User: What chemical problem does this site on a Chloroflexota PIN domain-containing protein pose for a minibinder?

Target: MSYWVIDANIAIRTALDMNEALDNFWKRIDQEQISPCAPRLWMSETTSAIRFLLAQKQITADEAGQAMRTIHGLRVEIIDEDEEICLRALELAGRLGQSKAYDAIYLALAEKLAVDFWTADERLAQRGQDLKLPWIHAIGELNPAV

Starting binder: GGYEKLYQVPKAIRSAKPGTEEGRKAFKKALKTLKKLADEETEEEYKENLKAQLKYYKKLFKKLFN

Predicted structure:
Amino acid sequence: MSYWVIDANIAIRTALDMNEALDNFWKRIDQEQISPCAPRLWMSETTSAIRFLLAQKQITADEAGQAMRTIHGLRVEIIDEDEEICLRALELAGRLGQSKAYDAIYLALAEKLAVDFWTADERLAQRGQDLKLPWIHAIGELNPAV
Amino acid sequence: GGYEKLYQVPKAIRSAKPGTEEGRKAFKKALKTLKKLADEETEEEYKENLKAQLKYYKKLFKKLFN
Repeated sequence: MSYWVIDANIAIRTALDMNEALDNFWKRIDQEQISPCAPRLWMSETTSAIRFLLAQKQITADEAGQAMRTIHGLRVEIIDEDEEICLRALELAGRLGQSKAYDAIYLALAEKLAVDFWTADERLAQRGQDLKLPWIHAIGELNPAV
Repeated sequence: GGYEKLYQVPKAIRSAKPGTEEGRKAFKKALKTLKKLADEETEEEYKENLKAQLKYYKKLFKKLFN
């Protein structure tokens, strides 16, 4: 069994959006017998994102509750950050040119586990690839070119 | 395993147009898939999660399709 680290946006889009790249992503996870995982931070980020959509009245309370059920039904294994991961994330955030370390926590976790990090954020994936961080991938990579 | 089916259930439900036979059929198929996933789930926490989703979507089906 191998892992892929996933970001919060993949889970949120799974619950609330329709996207061909997500079809291919979840199909690939099954085909490759991969288990999705995420740092503890992912729990807070998904909750906060759903709360934001509810506060902005983009979804109803019933929809927010169901979105959270969908997200937690995806069997994403939580792997807690430790000091090693946090120190590495601090360094990676500097390389990414970011003032916050949130994205870098995902990269550092994936690096420590020697697995790929998948994100719905195309800019982050491109930035990481430009910096020669080869374990970062955007879900859009799984769409066939037209 | 089974992640593609877990993804397909909410996708199918979001795509089911109320008031159409195509929507009714797609929604019913999604409910059958979700029930099978819940029945097959061996981890109690995930099984209860899937049962809660099924209960919610059955209620939604009645609201949208009577």

Advisor: The binder must cover hydrophobic side chains, including target L16, L22 and W26, while accommodating charged neighbours such as D23 and D30. Its first helix takes that surface, and its third meets target Q66, R69 and R75. All structures and binding outcomes here are computed, not measured.

User: Rate L6->M/R14->Y as positive, negative or null for predicted affinity.

Advisor: Negative, most likely, so the start remains the working design. In helix 1, binder R14 hydrogen-bonds to the backbone of target T14 and A15; tyrosine keeps only the A15 bond. Position 6 stays marginal, and binder Y3 and E4 lose backbone bonds to target D30. Neither mutation is isolated.

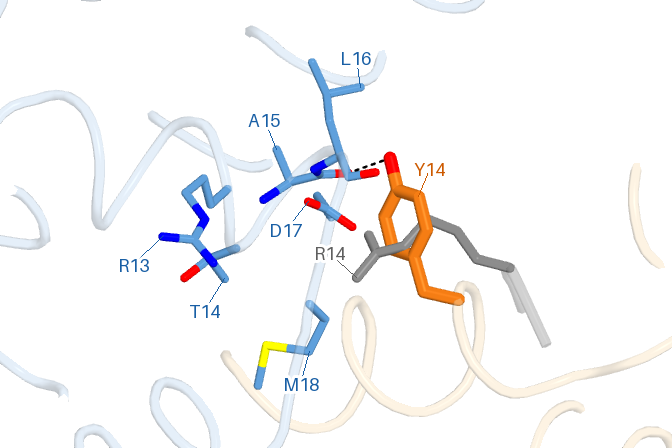
R14->Y near target T14, A15 and L16, with the old side chain gray, the new one orange and target residues blue. Here and below, any dashes link polar atoms that lie close in one sampled model; the description keeps to bonds found in a majority of the models.

User: Does N49->R show enhanced predicted affinity over the working design?

Advisor: No, greatly diminished, and it is dropped. Binder N49, in helix 3, hydrogen-bonds to the backbone of target R69. A long cation may fit poorly there, but the variant has no reliable modelled placement to confirm that.

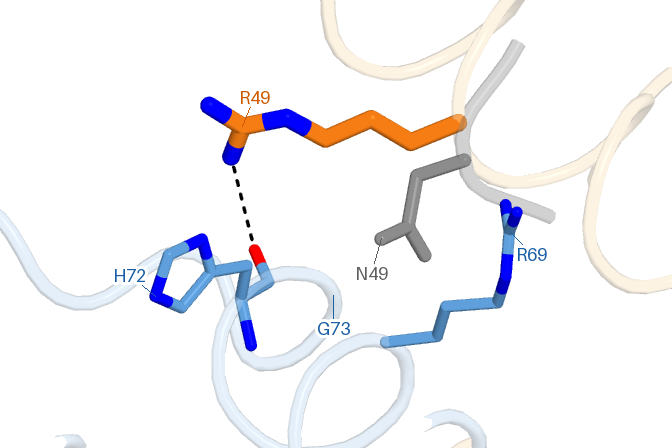
N49->R near target R69, H72 and G73.

User: Tell me if E4->Y/R14->M compromises modelled binding.

Advisor: It doesn't; it is predicted to strengthen it, and both mutations are kept. Binder E4 sits near the like charge of target D30. Tyrosine removes that charge, keeps the backbone bond and extends packing from target K27 to D23 and W26. Binder M14 gives up arginine's hydrogen bonds and rests against target A15 and L16. Less repulsion and better nonpolar coverage could both contribute.

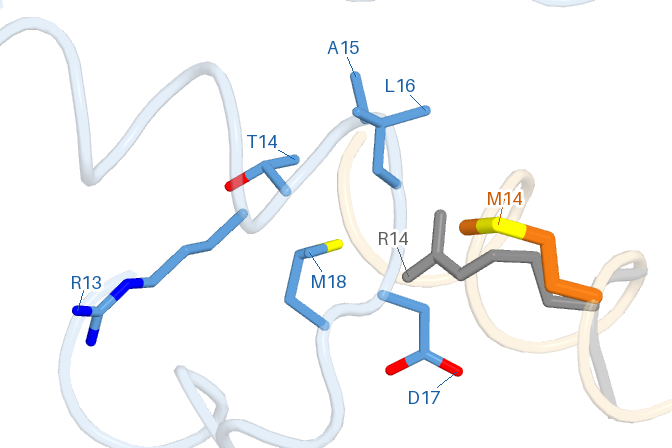
R14->M near target A15, L16 and M18.

User: Could A26->S give the binder a tighter hold?

Advisor: No, the predicted hold stays similar, so alanine remains. Neither side chain at this helix 2 position steadily contacts the target.

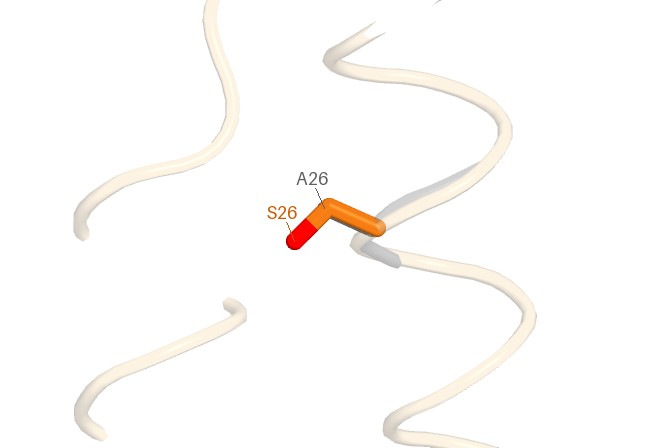
A26->S, with no target residue close enough to draw.

User: Should Y56->L be considered a gain-of-binding variant?

Advisor: No, it loses predicted binding heavily and is discarded. In helix 3, binder Y56 spans target D62 and Q66, whereas leucine reaches only Q66. Binder Q53 also stops packing against that glutamine. The broad ring probably supplies coverage that leucine cannot.

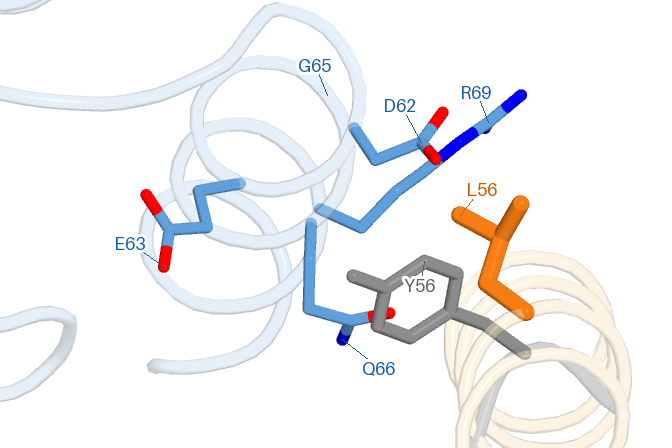
Y56->L near target D62, Q66 and R69.

User: Is the K11->R/N49->T version a better binder than the working design?

Advisor: No, it is predicted to be far poorer, and neither mutation stays. Binder K11 forms a salt bridge with target D23, and binder N49 bonds to target R69's backbone. The variant's placement is too uncertain to describe new contacts. Since arginine preserves the charge, losing asparagine is the likelier culprit, though this round cannot separate them.

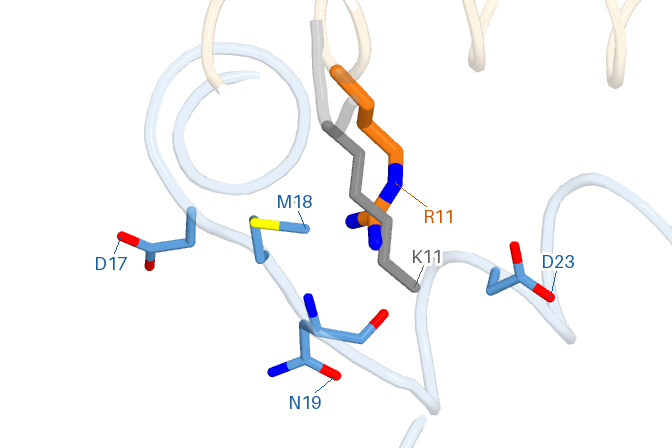
K11->R near target M18, N19 and D23.

User: How does P10->T rate for predicted affinity: positive, negative or null?

Advisor: Positive, most likely, and it joins the working design. Binder P10 lies against target T70, while threonine only grazes target T14, A15 and T70. Binder Y3 gains packing against target D30. These contacts explain little; replacing proline may help helix 1 by restoring a backbone NH.

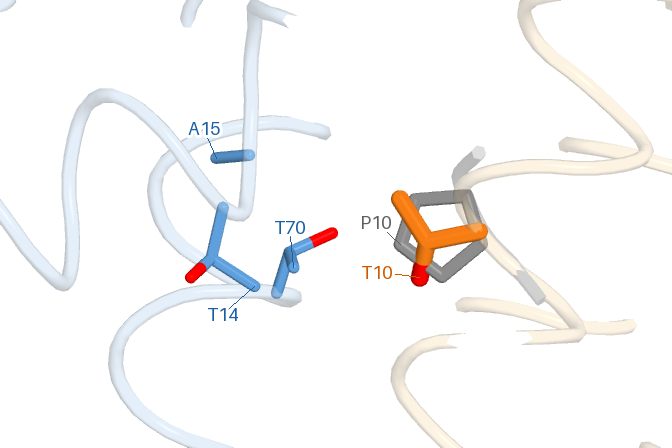
P10->T near target T14, A15 and T70.

User: Does E43->S enhance the computed affinity?

Advisor: No, it is comparable, so glutamate stays. This binder loop position makes no lasting target contact with either residue.

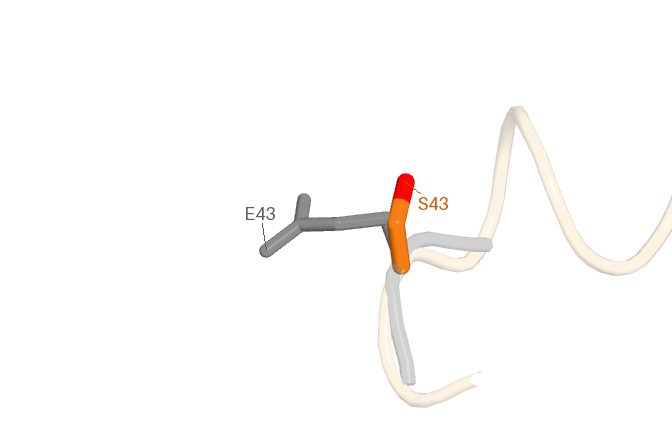
E43->S, with no target residue within drawing range.

User: Tell me if T10->W/Y56->Q compromises binding.

Advisor: Yes, predicted binding is compromised, and the pair is dropped. Tryptophan turns light contact into packing against target T14, T70 and L74. However, binder Q56 loses tyrosine's contact with target D62, and binder Q53 and Y57 lose hydrogen bonds to target Q66. Given the leucine result, removing Y56 plausibly does the damage, leaving tryptophan's own effect unknown.

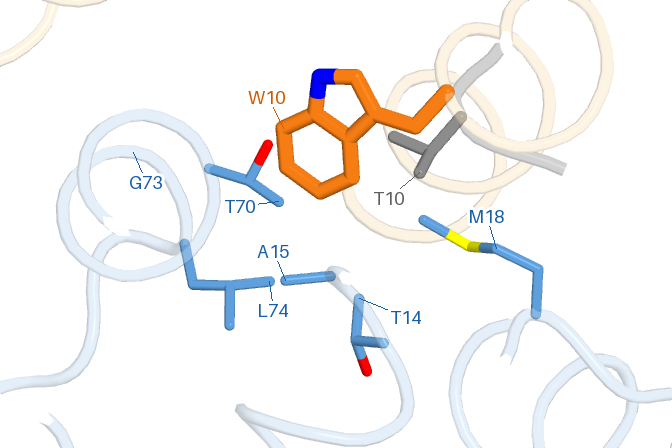
T10->W near target T14, T70 and L74.

User: Could K11->E/Y57->E tighten the hold on the target?

Advisor: No, a much looser hold is expected, so both are discarded. Binder E11 replaces the salt bridge to target D23 with a like-charge encounter, a plausible penalty. Binder E57 retains tyrosine's hydrogen bonding and packing with target Q66, but binder N49 and Q53 lose bonds to target R69 and Q66, respectively. Either mutation could contribute.

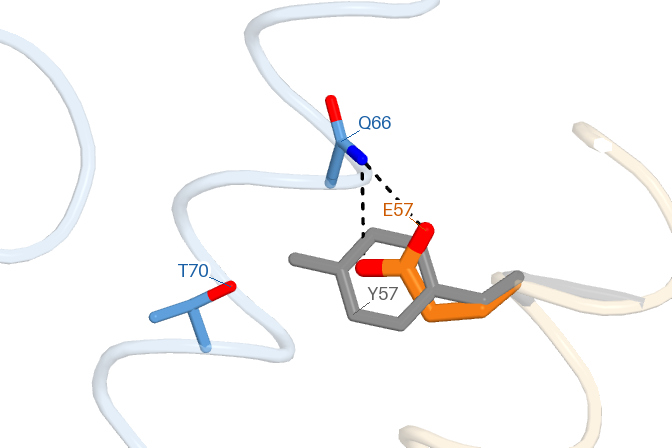
Y57->E near target Q66 and T70, with the old binder laid onto the new pose.

User: Should S15->D/N49->A count as gaining binding?

Advisor: No, it shows a large predicted loss and is rejected. Binder position 15 stays off the interface. Alanine at 49 loses the bond to target R69's backbone and merely brushes target H72 and G73. The salt bridge to target D23 also disappears. Losing asparagine again looks costly, although the added aspartate may share responsibility.

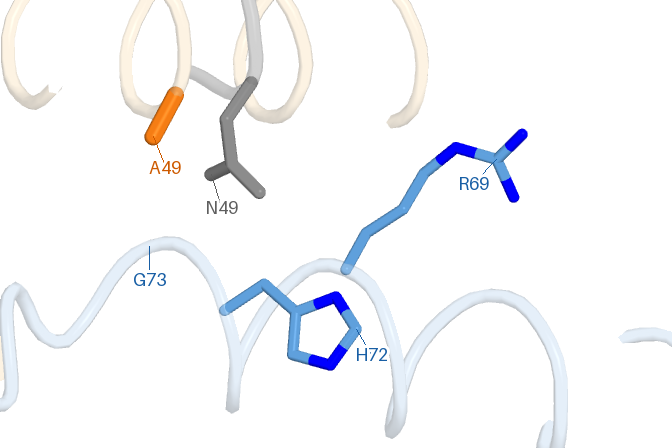
N49->A near target R69, H72 and G73.

User: Is the Q8->L version a better binder?

Advisor: Yes, it is predicted to be better and becomes the working design. Neither residue steadily touches the target, so the effect seems indirect, perhaps through leucine's preference for helices. Nearby, binder Y7 gains packing against target T14 and binder K11 against target D23, while binder Y4 trades target D23 for D30.

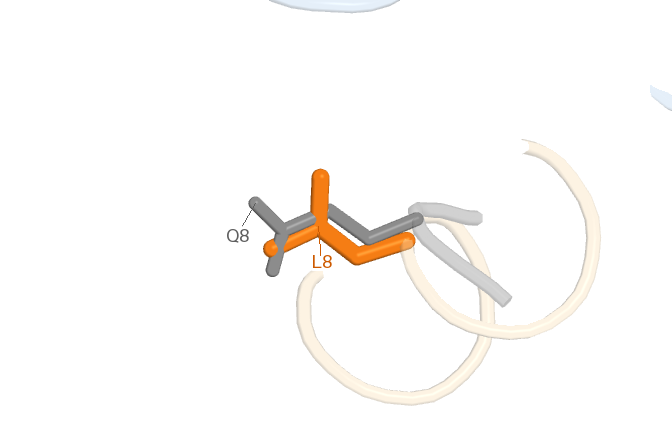
Q8->L, with no target residue near enough to show.

User: Rate G2->M for predicted affinity.

Advisor: Negative, most likely, so glycine stays. Just before helix 1, binder G2 bonds through its backbone to target D30. Methionine instead leans on target R75, and some helix 1 packing against target T14 and A15 is lost. Glycine's flexibility may help seat the helix.

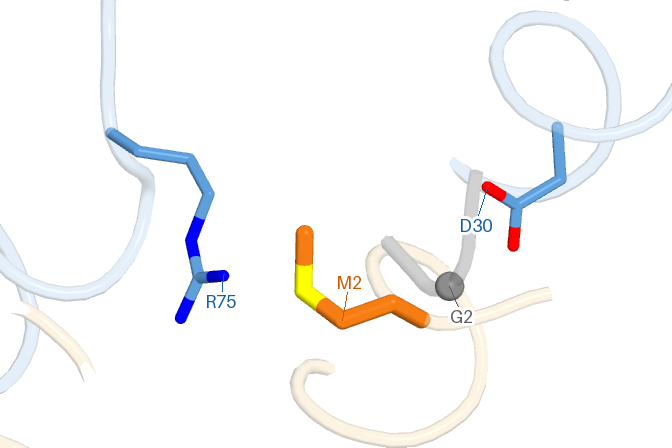
G2->M near target D30 and R75.

User: Does Y3->P show enhanced affinity in the predictions?

Advisor: No, comparable, and tyrosine is retained. At the start of helix 1, binder Y3 contacts target W26, I29, D30, P36, L74 and R75. Proline keeps only W26 and L74, and binder positions 2 to 4 lose their backbone bonds to target D30. The contacts do not explain why this costs so little.

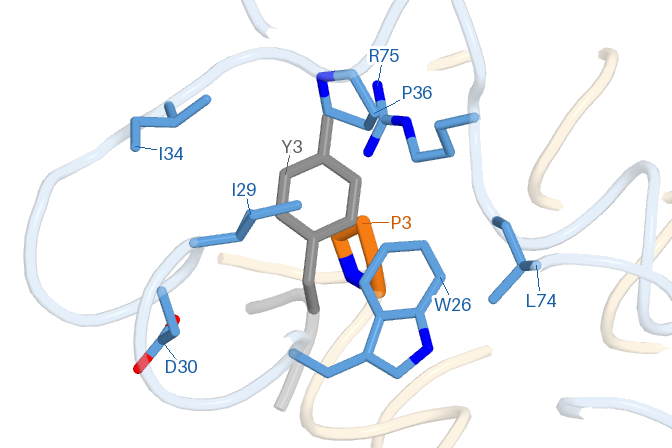
Y3->P near target W26, D30 and L74.

User: Tell me whether G1->S compromises binding.

Advisor: No, predicted binding is intact, but without a gain the mutation is not kept. Serine turns the binder terminus's glancing contact with target D30 into a hydrogen bond, while binder Y3 loses packing there. Competition from water may limit that bond's value.

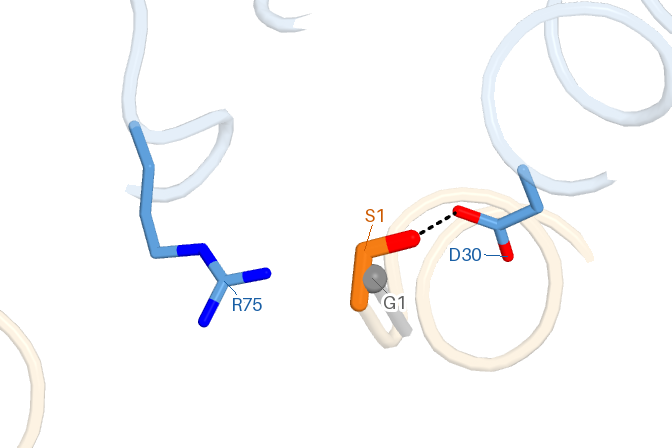
G1->S near target D30 and R75.

User: Could S15->E give a tighter hold?

Advisor: No, the modelled hold stays similar, and serine remains. Neither residue engages the target from this helix 1 position. Tolerating an acid here supports the inference that N49->A drives its pair's loss.

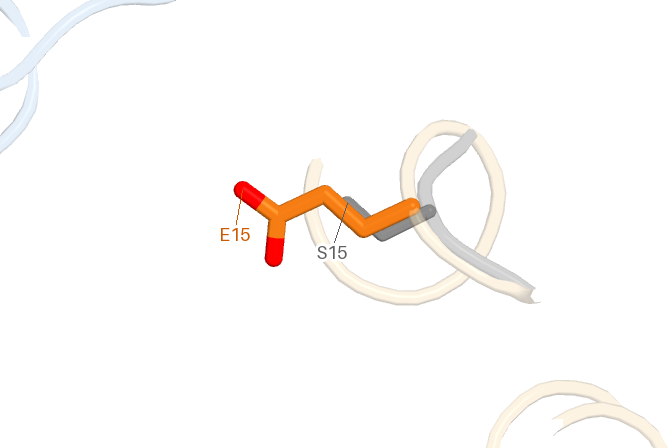
S15->E, with no target residue close enough to appear.

User: Which design is best overall, and what does this target want?

Advisor: The best carries E4->Y/Q8->L/P10->T/R14->M. It is predicted to bind far better than the start, with a confidently modelled interface.

Final binder: GGYYKLYLVTKAIMSAKPGTEEGRKAFKKALKTLKKLADEETEEEYKENLKAQLKYYKKLFKKLFN

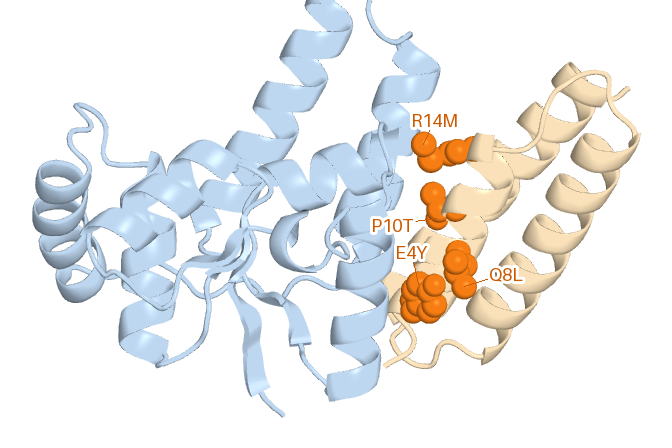
The whole final complex, with the target pale blue, the binder pale orange and side chains that differ from the start as orange spheres.

In binder helix 1, the predictions favor aromatic Y4 and Y7 against target W26, positive K11 opposite target D23, and nonpolar M14 over target A15, L16 and M18. Binder Y4 and M14 are supported only as a pair, and Y7 only by its contacts. Binder L8 and T10 seem to help largely indirectly, while Y3 can give way to proline despite its broad contacts.

In helix 3, they favor binder N49's short amide bonding to target R69's backbone, and binder Y56's ring across target D62 and Q66. Binder Q53 and Y57 add hydrogen bonds to target Q66, while binder Y46 and loop residue E41 meet target R75.

The predictions argue against replacing binder N49, shrinking Y56 or exchanging G2 for methionine and, more tentatively, against placing acids opposite target D23 or D30.